The most distinctive residue of this site is a glutamate on the target, followed directly by two tyrosines, a negative charge beside a broad aromatic surface. The target is a DUF3168 domain-containing protein from Bacillota, a family whose name marks its function as unknown. The binder is a nanobody, and both chains are numbered sequentially as shown, not by an antibody scheme.

Target sequence: MYDINLELRDILKQIDGVNVCFAYPDNFNKLPAIAYYTLTDKGSMSYDNTVVTNDTTVQIDIYADYPQTCFELSERVYKLLTDNEYYHEMTMDVPNPDDKSIKHKTMRFTKVVERND

Starting design: QVQLVESGGGLVQPGGSLRLSCAASGITLSRNWVGWYRQAPGKQRELVARSTSDDYTRYADSVKGRFTISRDNDKSTVYLQMNSLKPEDTAVYYCNIIFRDPELGGLVRSWGQGTQVTVSS

This is the structural model for those sequences.
Amino acid sequence: MYDINLELRDILKQIDGVNVCFAYPDNFNKLPAIAYYTLTDKGSMSYDNTVVTNDTTVQIDIYADYPQTCFELSERVYKLLTDNEYYHEMTMDVPNPDDKSIKHKTMRFTKVVERND
Amino acid sequence: QVQLVESGGGLVQPGGSLRLSCAASGITLSRNWVGWYRQAPGKQRELVARSTSDDYTRYADSVKGRFTISRDNDKSTVYLQMNSLKPEDTAVYYCNIIFRDPELGGLVRSWGQGTQVTVSS
């Protein structure tokens, strides 16, 4: 059984000085924080010589006091995940109108696996 | 519609070299992942080499140091340079591209029809 959440945690914990959390930080007293969770697991589908992959999409949320910190961490996350064969889908800034002191970037990746399991 | 056409296969003696080419149409290679897989008779298709959008490469252990994947994004062509070929490398080789298809809602793997490589005395 492939546990993508365990893999994500182990990869993200390679980043020093970051509070790594499942899904969402309990609070914002320990910034910067990186949260991870699985979005969807899409099944394979064949059209002619094309197959939709049976791959899992994950979301990474970066929270920090400064926009530059979010950017720098997003670059580290990008490198770590793409080196582990996660396909980068998107990155975007997410406004926080309730607390403008918290900067937030969202990233999405799809893990490309070779099915042998 | 994405189409991939492999070429460059053939019969070669052990220790020889071949260069496979894969012409892609209906898609640009830039920002997409490309790869080579192979399938020997009675075996499952296996990854041989992959090149990601950031030129990170991965090779099967059995081909490391002997095979090199490359691409020419301007010519929409993927290559596999195969050196020091062994009888165990005998297989049909398939070109592959992984890309996001918004109509299908996810990552898609598109395959060519394959080119035969036979390594024999």

That glutamate is E85, and the tyrosines are Y86 and Y87. In the starting model, binder W33 (CDR1) packed against all three and against V112. Binder R50 and R58 (CDR2) formed salt bridges with E85, R50 also reached E114, and R100 (CDR3) paired with E89. Further along CDR3, L107 packed on Y87 and T110, while R109 bonded with the strand residues beyond. Structures and outcomes here were all computed, not measured, so real experiments might disagree.

Each trial below was compared with the working design, meaning the best design so far.

## Trial 1: W33→M

Against the working design, W33→M was predicted to leave the nanobody a poorer binder, so W33 stayed. This CDR1 residue had packed its large aromatic ring on target E85, Y86, Y87 and V112. For M33 the modelling gave no placement firm enough to read contacts from. Methionine is apolar but not aromatic, and losing the ring beside two tyrosines may be what cost the design.

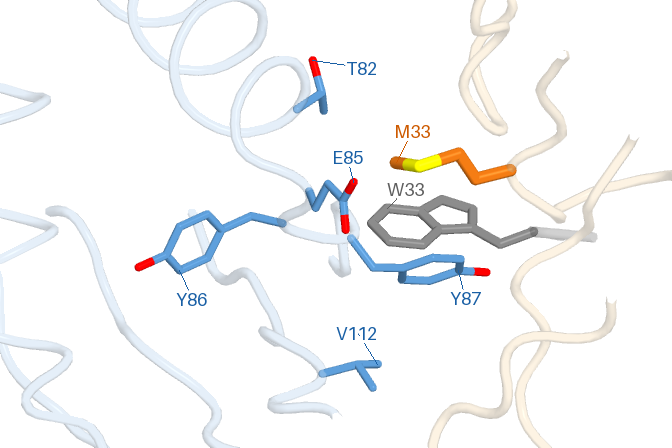
Close-up of W33→M, with the old side chain in gray, the new one in orange, and target residues T82, E85, Y86, Y87 and V112 in blue. Only one of the repeated predictions is pictured each time, with dashes for its possible hydrogen bonds; some don't hold up in repeat predictions, and the text doesn't count them.

## Trial 2: N32→L + R109→F

With N32→L + R109→F, predicted binding deteriorated versus the working design, and neither change was kept. N32 (CDR1) had made only faint contact with target Y87. R109 (CDR3) had done much more: salt bridges with target D55 and E114, packing on T53, and hydrogen bonds with V51 and V113. No dependable contacts could be read for either new residue. Phenylalanine cannot replace arginine's charge, a likely part of the loss, but the pair was tried together and the blame cannot be divided.

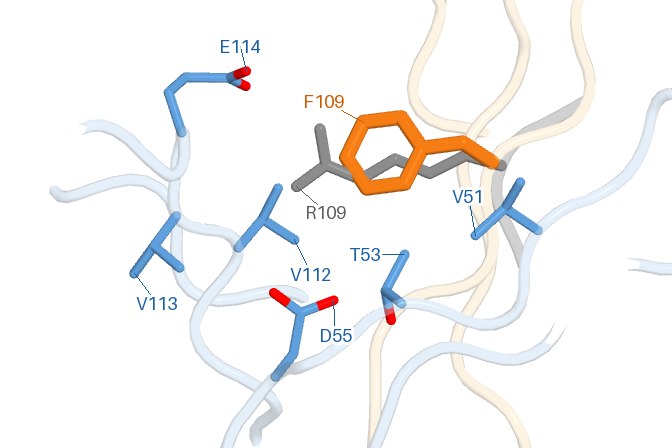
Close-up of R109→F laid onto the earlier design's pose, with target residues V51, T53, D55, V112, V113 and E114.

## Trial 3: R109→Y

R109→Y on the nanobody: binding was predicted to go down versus the working design, which kept its arginine. The change gave up the same salt bridges to target D55 and E114, this time with N32 untouched. Tyrosine offers a ring and a hydroxyl but no positive charge, which may explain the drop in this setting. The model did not place Y109 reliably, so whatever it touched instead stays unknown.

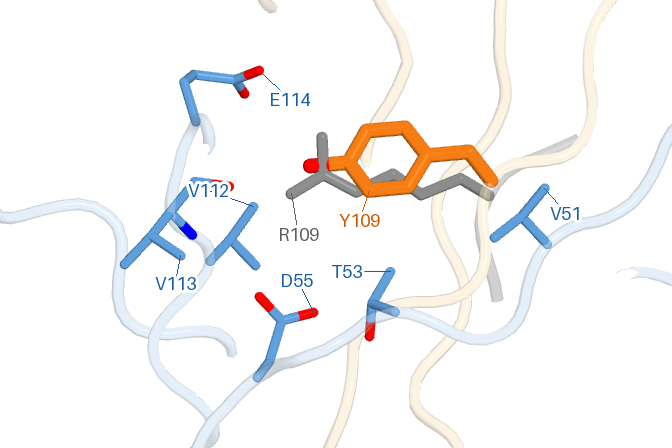
Close-up of R109→Y laid onto the earlier design's pose, with target residues V51, T53, D55, V112, V113 and E114.

## Trial 4: W33→F

Against the working design, W33→F was predicted to leave the nanobody a better binder, and F33 was carried forward. The smaller ring kept the packing on target E85, Y86, Y87 and V112. Elsewhere, binder T52 now hydrogen-bonded to the backbone of T82 and packed on E85, and binder D55 formed a salt bridge with K79. Some CDR3 contacts were lost, including a backbone pairing between L107 and target T53. A plausible reading is that this spot needs an aromatic ring, though not one as large as tryptophan's.

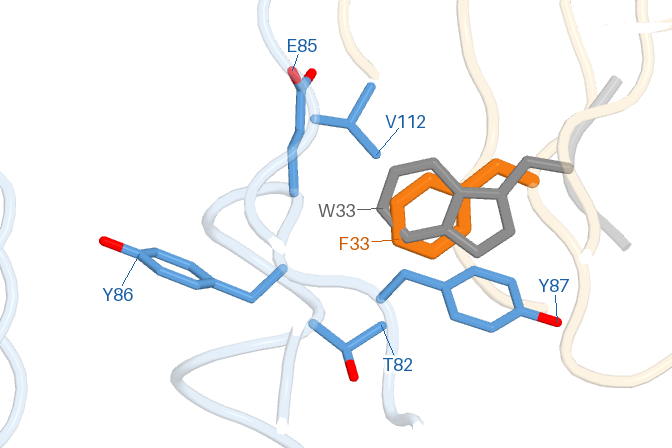
Close-up of W33→F, with target residues T82, E85, Y86, Y87 and V112.

## Trial 5: T52→A

With T52→A, predicted binding deteriorated sharply versus the working design, and T52 was retained. This CDR2 threonine used its side chain to hydrogen-bond to the backbone of target T82, and it packed on E85. Alanine has no hydroxyl, so it could not make that bond, which probably contributed to the large loss. The model left the position of A52 uncertain.

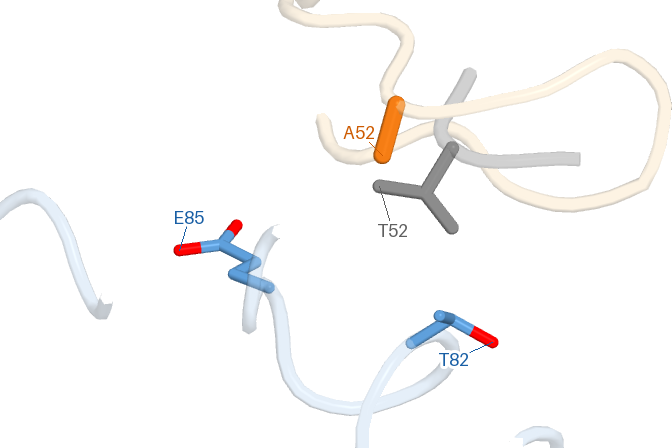
Close-up of T52→A, with target residues T82 and E85.

## Trial 6: D55→E

D55→E on the nanobody: binding was predicted to stay flat versus the working design, and D55 was kept. This CDR2 aspartate had a salt bridge with target K79 but also sat near the like-charged D83. Glutamate carries the same negative charge on a longer side chain, and it held the salt bridge. Keeping the charge probably explains why so little changed.

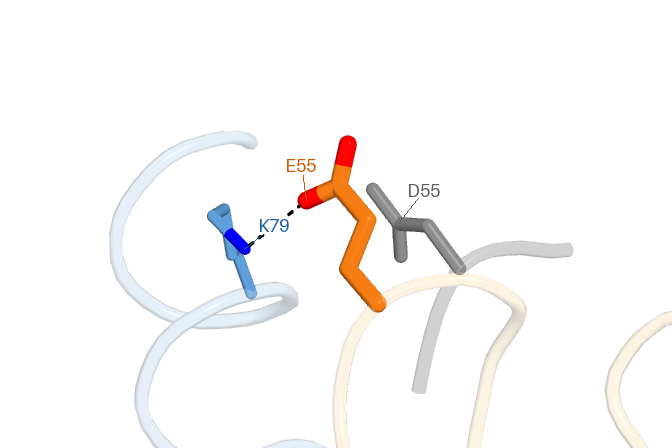
Close-up of D55→E, with target residue K79.

## Trial 7: L107→W + V108→Y

Against the working design, L107→W + V108→Y was predicted to leave the nanobody a much poorer binder, and both changes were dropped. These neighbors sit in CDR3, where L107 packed on target Y87 and T110 and V108 packed on Y47. Both replacements are far bulkier, and the space may not have allowed for them. The model could not settle either new side chain, and the trial does not show which one did the harm.

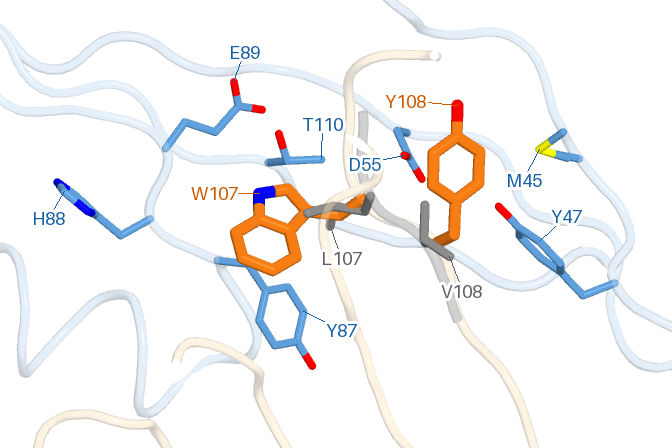
Close-up of L107→W + V108→Y, with target residues M45, Y47, D55, Y87, H88, E89 and T110.

## Trial 8: R31→W

With R31→W, predicted binding deteriorated sharply versus the working design, so R31 remained. This CDR1 arginine had only grazed target Y87 and H88. Contacts that slight do not account for so large a loss, and W31 had no reliable placement that might. The swap did remove a positive charge and add a bulky ring, but which of these mattered is open.

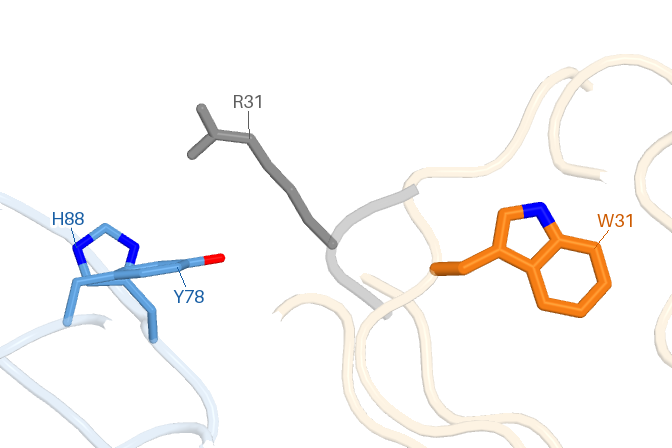
Close-up of R31→W laid onto the earlier design's pose, with target residues Y78 and H88.

## Trial 9: R58→Y + R100→Y

R58→Y + R100→Y on the nanobody: binding was predicted to fall far below the working design, which kept both arginines. R58 (CDR2) packed on target E85 and formed a salt bridge with it. R100 (CDR3) formed a salt bridge with E89, packed on Y87, and hydrogen-bonded to Y87 through its own backbone. Two positive charges facing acidic residues were lost at once, a likely reason for the drop. Neither tyrosine was placed well enough to describe, and the arginines' shares cannot be separated.

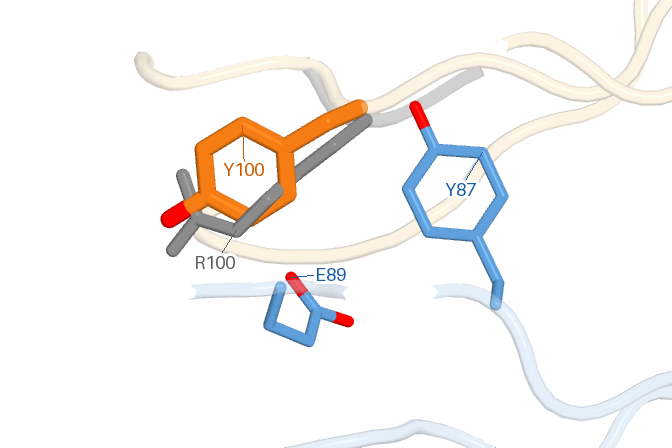
Close-up of R100→Y laid onto the earlier design's pose, with target residues Y87 and E89.

## Trial 10: L107→G

Against the working design, L107→G was predicted to leave the nanobody a much poorer binder, and L107 stayed in place. Glycine has no side chain, so the packing of this CDR3 leucine on target Y87 and T110 had nothing to replace it. That missing apolar bulk is the simplest explanation. The model gave no trustworthy view of the loop around G107.

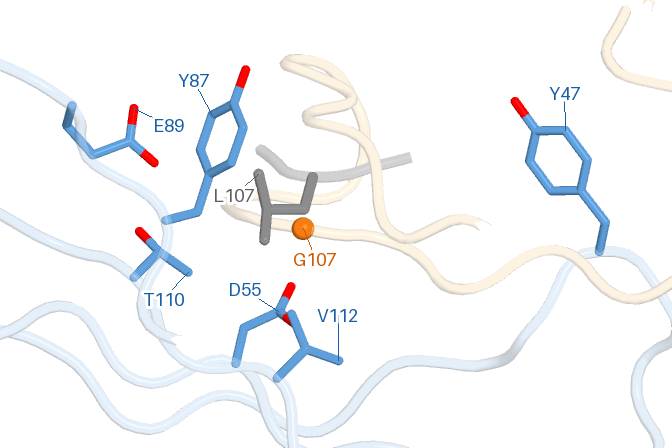
Close-up of L107→G, with target residues Y47, D55, Y87, E89, T110 and V112.

## Trial 11: R50→Y

With R50→Y, predicted binding deteriorated sharply versus the working design, and R50 was kept. This CDR2 arginine formed salt bridges with target E85 and E114 and packed on both. Tyrosine has an aromatic ring but no charge to answer the two glutamates, which probably accounts for much of the loss. Y50 itself could not be placed with any assurance.

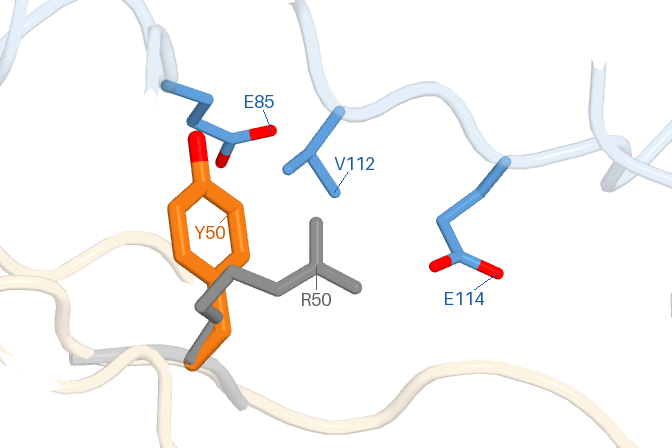
Close-up of R50→Y laid onto the earlier design's pose, with target residues E85, V112 and E114.

## Trial 12: R109→L

R109→L on the nanobody: binding was predicted to go down versus the working design, and the arginine stayed. R109 had packed on target T53, hydrogen-bonded to the backbone of V113 and formed a salt bridge with E114. L109 kept none of these, and its own backbone hydrogen-bonded to S46 instead. F33 also lost its packing on V112. Leucine is apolar and uncharged, so it could not answer E114, a reasonable explanation for the decline.

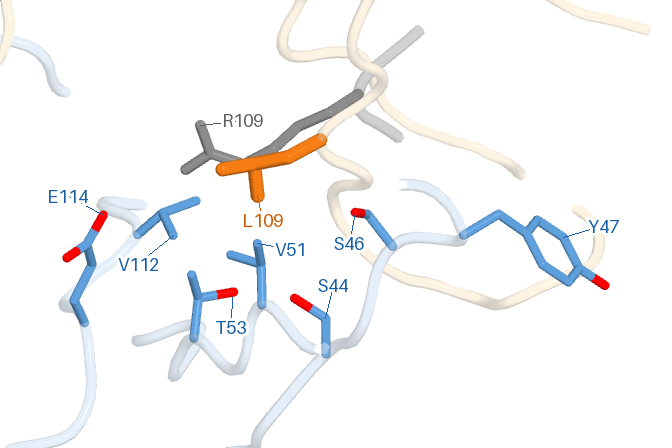
Close-up of R109→L, with target residues S44, S46, Y47, V51, T53, V112 and E114.

## Trial 13: S53→N

Against the working design, S53→N was predicted to leave the nanobody a better binder, and N53 joined F33 in the working design. The CDR2 serine had come only lightly near target T82. Asparagine, larger and still polar, hydrogen-bonded to T82 and D83, which likely helped. Nearby, binder D55 now packed on K79 and no longer crowded D83. There were costs: Y56 lost a hydrogen bond to the backbone of D83, and R109 lost its salt bridge with E114.

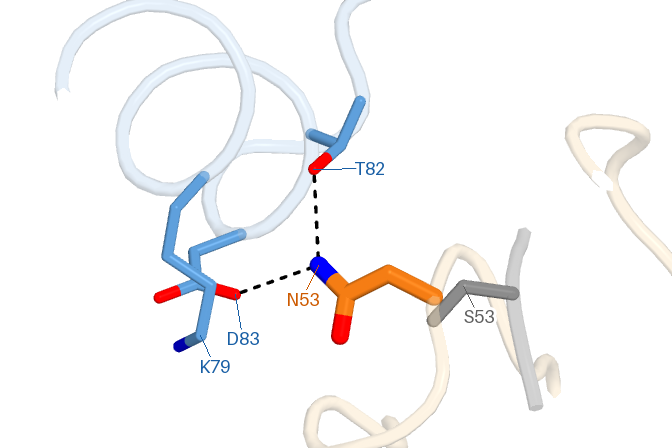
Close-up of S53→N, with target residues K79, T82 and D83.

## Trial 14: R109→Y

With R109→Y, now made beside F33 and N53, predicted binding held steady versus the working design, and R109 was kept. The arginine had by now been reduced to packing on target V51 and a hydrogen bond to the backbone of V113. Y109 packed on S46, V51, T53, V112 and E114, and hydrogen-bonded to E114, while F33 lost its packing on V112. In Trial 3 the same change had been predicted to hurt. Perhaps it cost less here because the arginine no longer had a salt bridge to lose.

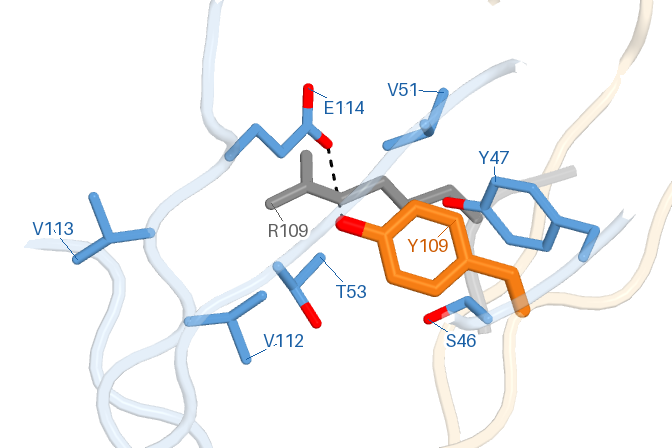
Close-up of R109→Y, with target residues S46, Y47, V51, T53, V112, V113 and E114.

## Trial 15: Y56→F

Y56→F on the nanobody: binding was predicted to stay flat versus the working design, which kept Y56. This CDR2 tyrosine packed on target D83 and E85, and F56 did the same. The two differ only by a hydroxyl, which had no listed bond to the target at this stage, so a neutral result makes sense. R109 regained its salt bridge with E114 in this model, with no predicted benefit overall.

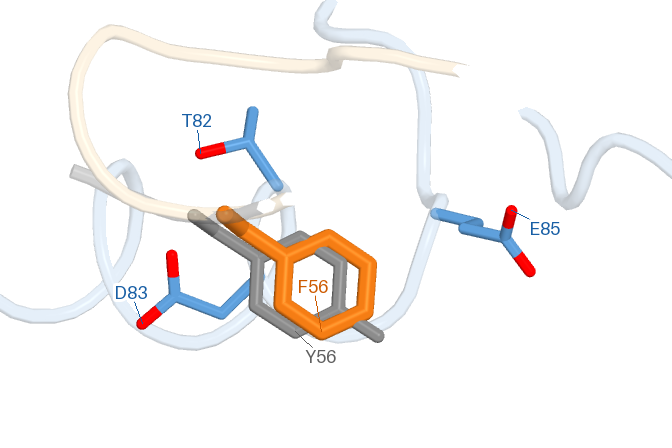
Close-up of Y56→F, with target residues T82, D83 and E85.

## Trial 16: T57→A + R109→Y

Against the working design, T57→A + R109→Y was predicted to leave the nanobody a better binder, and both changes were carried forward. Y109 again packed on target S46, V51, T53, V112 and E114 and hydrogen-bonded to E114. Position 57 (CDR2) had no lasting contact with the target before or after. R109→Y alone had been neutral and T57→A was never tried alone, so the gain belongs to the pair, and the contacts do not show what alanine contributed.

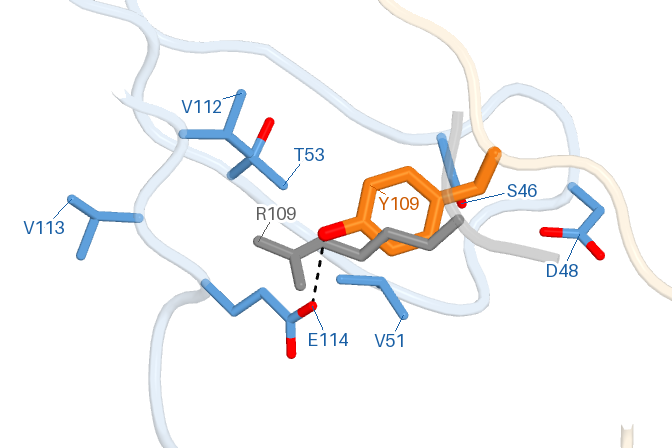
Close-up of R109→Y, with target residues S46, D48, V51, T53, V112, V113 and E114.

## Trial 17: F33→I

With F33→I, predicted binding deteriorated sharply versus the working design, so F33 stayed. The phenylalanine was packing on target E85, Y86 and Y87. Isoleucine is apolar but has no ring, and like methionine in Trial 1 it was predicted to be worse, which again points to aromaticity. I33 had no placement worth interpreting.

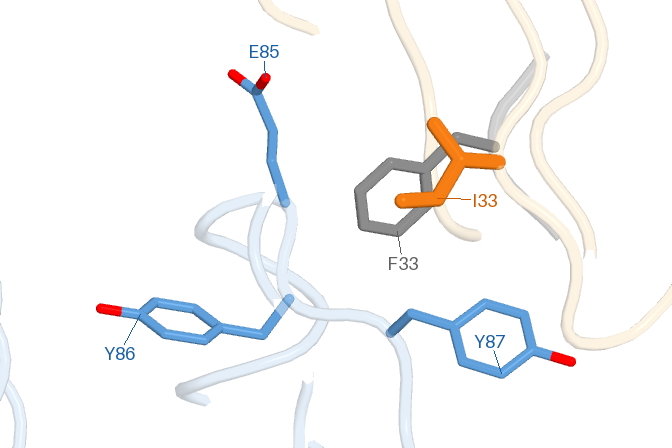
Close-up of F33→I, with target residues E85, Y86 and Y87.

## Trial 18: R50→Y + D55→L

R50→Y + D55→L on the nanobody: binding was predicted to fall far below the working design, and both original residues remained. R50 still held its salt bridges with target E85 and E114, and D55 packed on K79. Losing the arginine's charge probably matters here, since R50→Y alone had already brought a large predicted loss. Whether D55→L added to the harm cannot be told, and neither new side chain was placed securely.

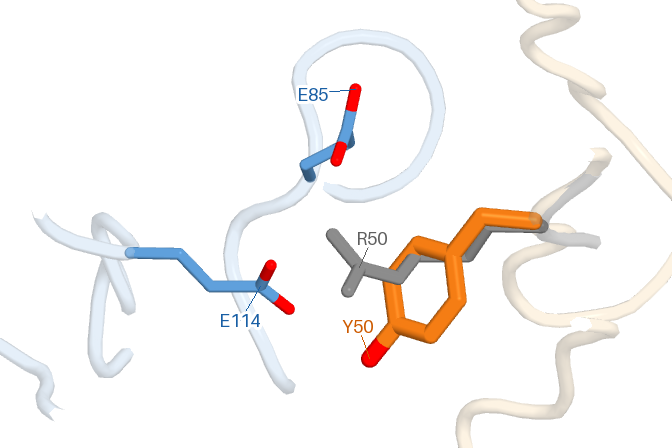
Close-up of R50→Y laid onto the earlier design's pose, with target residues E85 and E114.

## Trial 19: L107→Y

Against the working design, L107→Y was predicted to leave the nanobody a much poorer binder, and L107 was retained. The leucine was still packing on target Y87 and T110. Tyrosine is larger and carries a polar hydroxyl, either of which could suit this spot badly. The model offered no secure position for Y107.

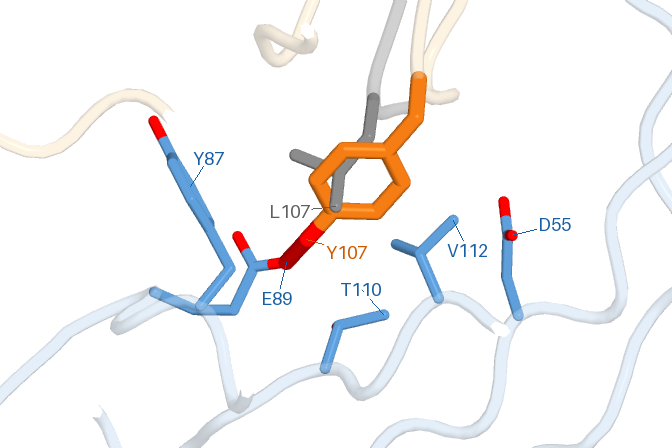
Close-up of L107→Y, with target residues D55, Y87, E89, T110 and V112.

## The final design

The best design overall was the one from Trial 16, carrying W33→F, S53→N, T57→A and R109→Y. It was predicted to bind far better than the starting design, though its modelled interface deserves only moderate trust.

Final design: QVQLVESGGGLVQPGGSLRLSCAASGITLSRNFVGWYRQAPGKQRELVARSTNDDYARYADSVKGRFTISRDNDKSTVYLQMNSLKPEDTAVYYCNIIFRDPELGGLVYSWGQGTQVTVSS

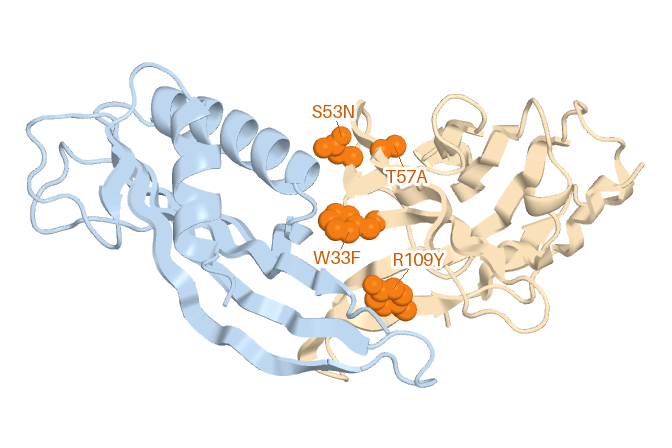
The whole final complex, with the target in pale blue, the binder in pale orange, and the side chains that differ from the start as orange spheres.

## What this target wants from a binder

The predictions favor positive charge opposite the target's acidic residues. R50, facing E85 and E114, has the clearest support. R58, facing E85, and R100, facing E89, look important too, but they were only replaced together.

At position 33, beside E85, Y86 and Y87, the predictions favor an aromatic side chain, with phenylalanine ahead of tryptophan and both methionine and isoleucine worse. At 107, against Y87 and T110, they favor leucine: glycine and tyrosine each looked much worse, as did tryptophan when paired with a change at 108.

Along CDR2, small polar side chains did well near T82 and D83, with threonine at 52 and asparagine at 53. A negative charge at 55 suits K79, and aspartate and glutamate looked equivalent there. At 56, tyrosine and phenylalanine were interchangeable.

Position 109 depends on its surroundings. Tyrosine there was predicted to hurt the starting design, to be neutral after the changes at 33 and 53, and to help only alongside T57→A. Leucine looked worse than arginine.

The predictions advise against removing the arginine at 50, trimming T52 to alanine, losing the ring at 33, or putting tryptophan at 31, though the contacts explain that last result poorly.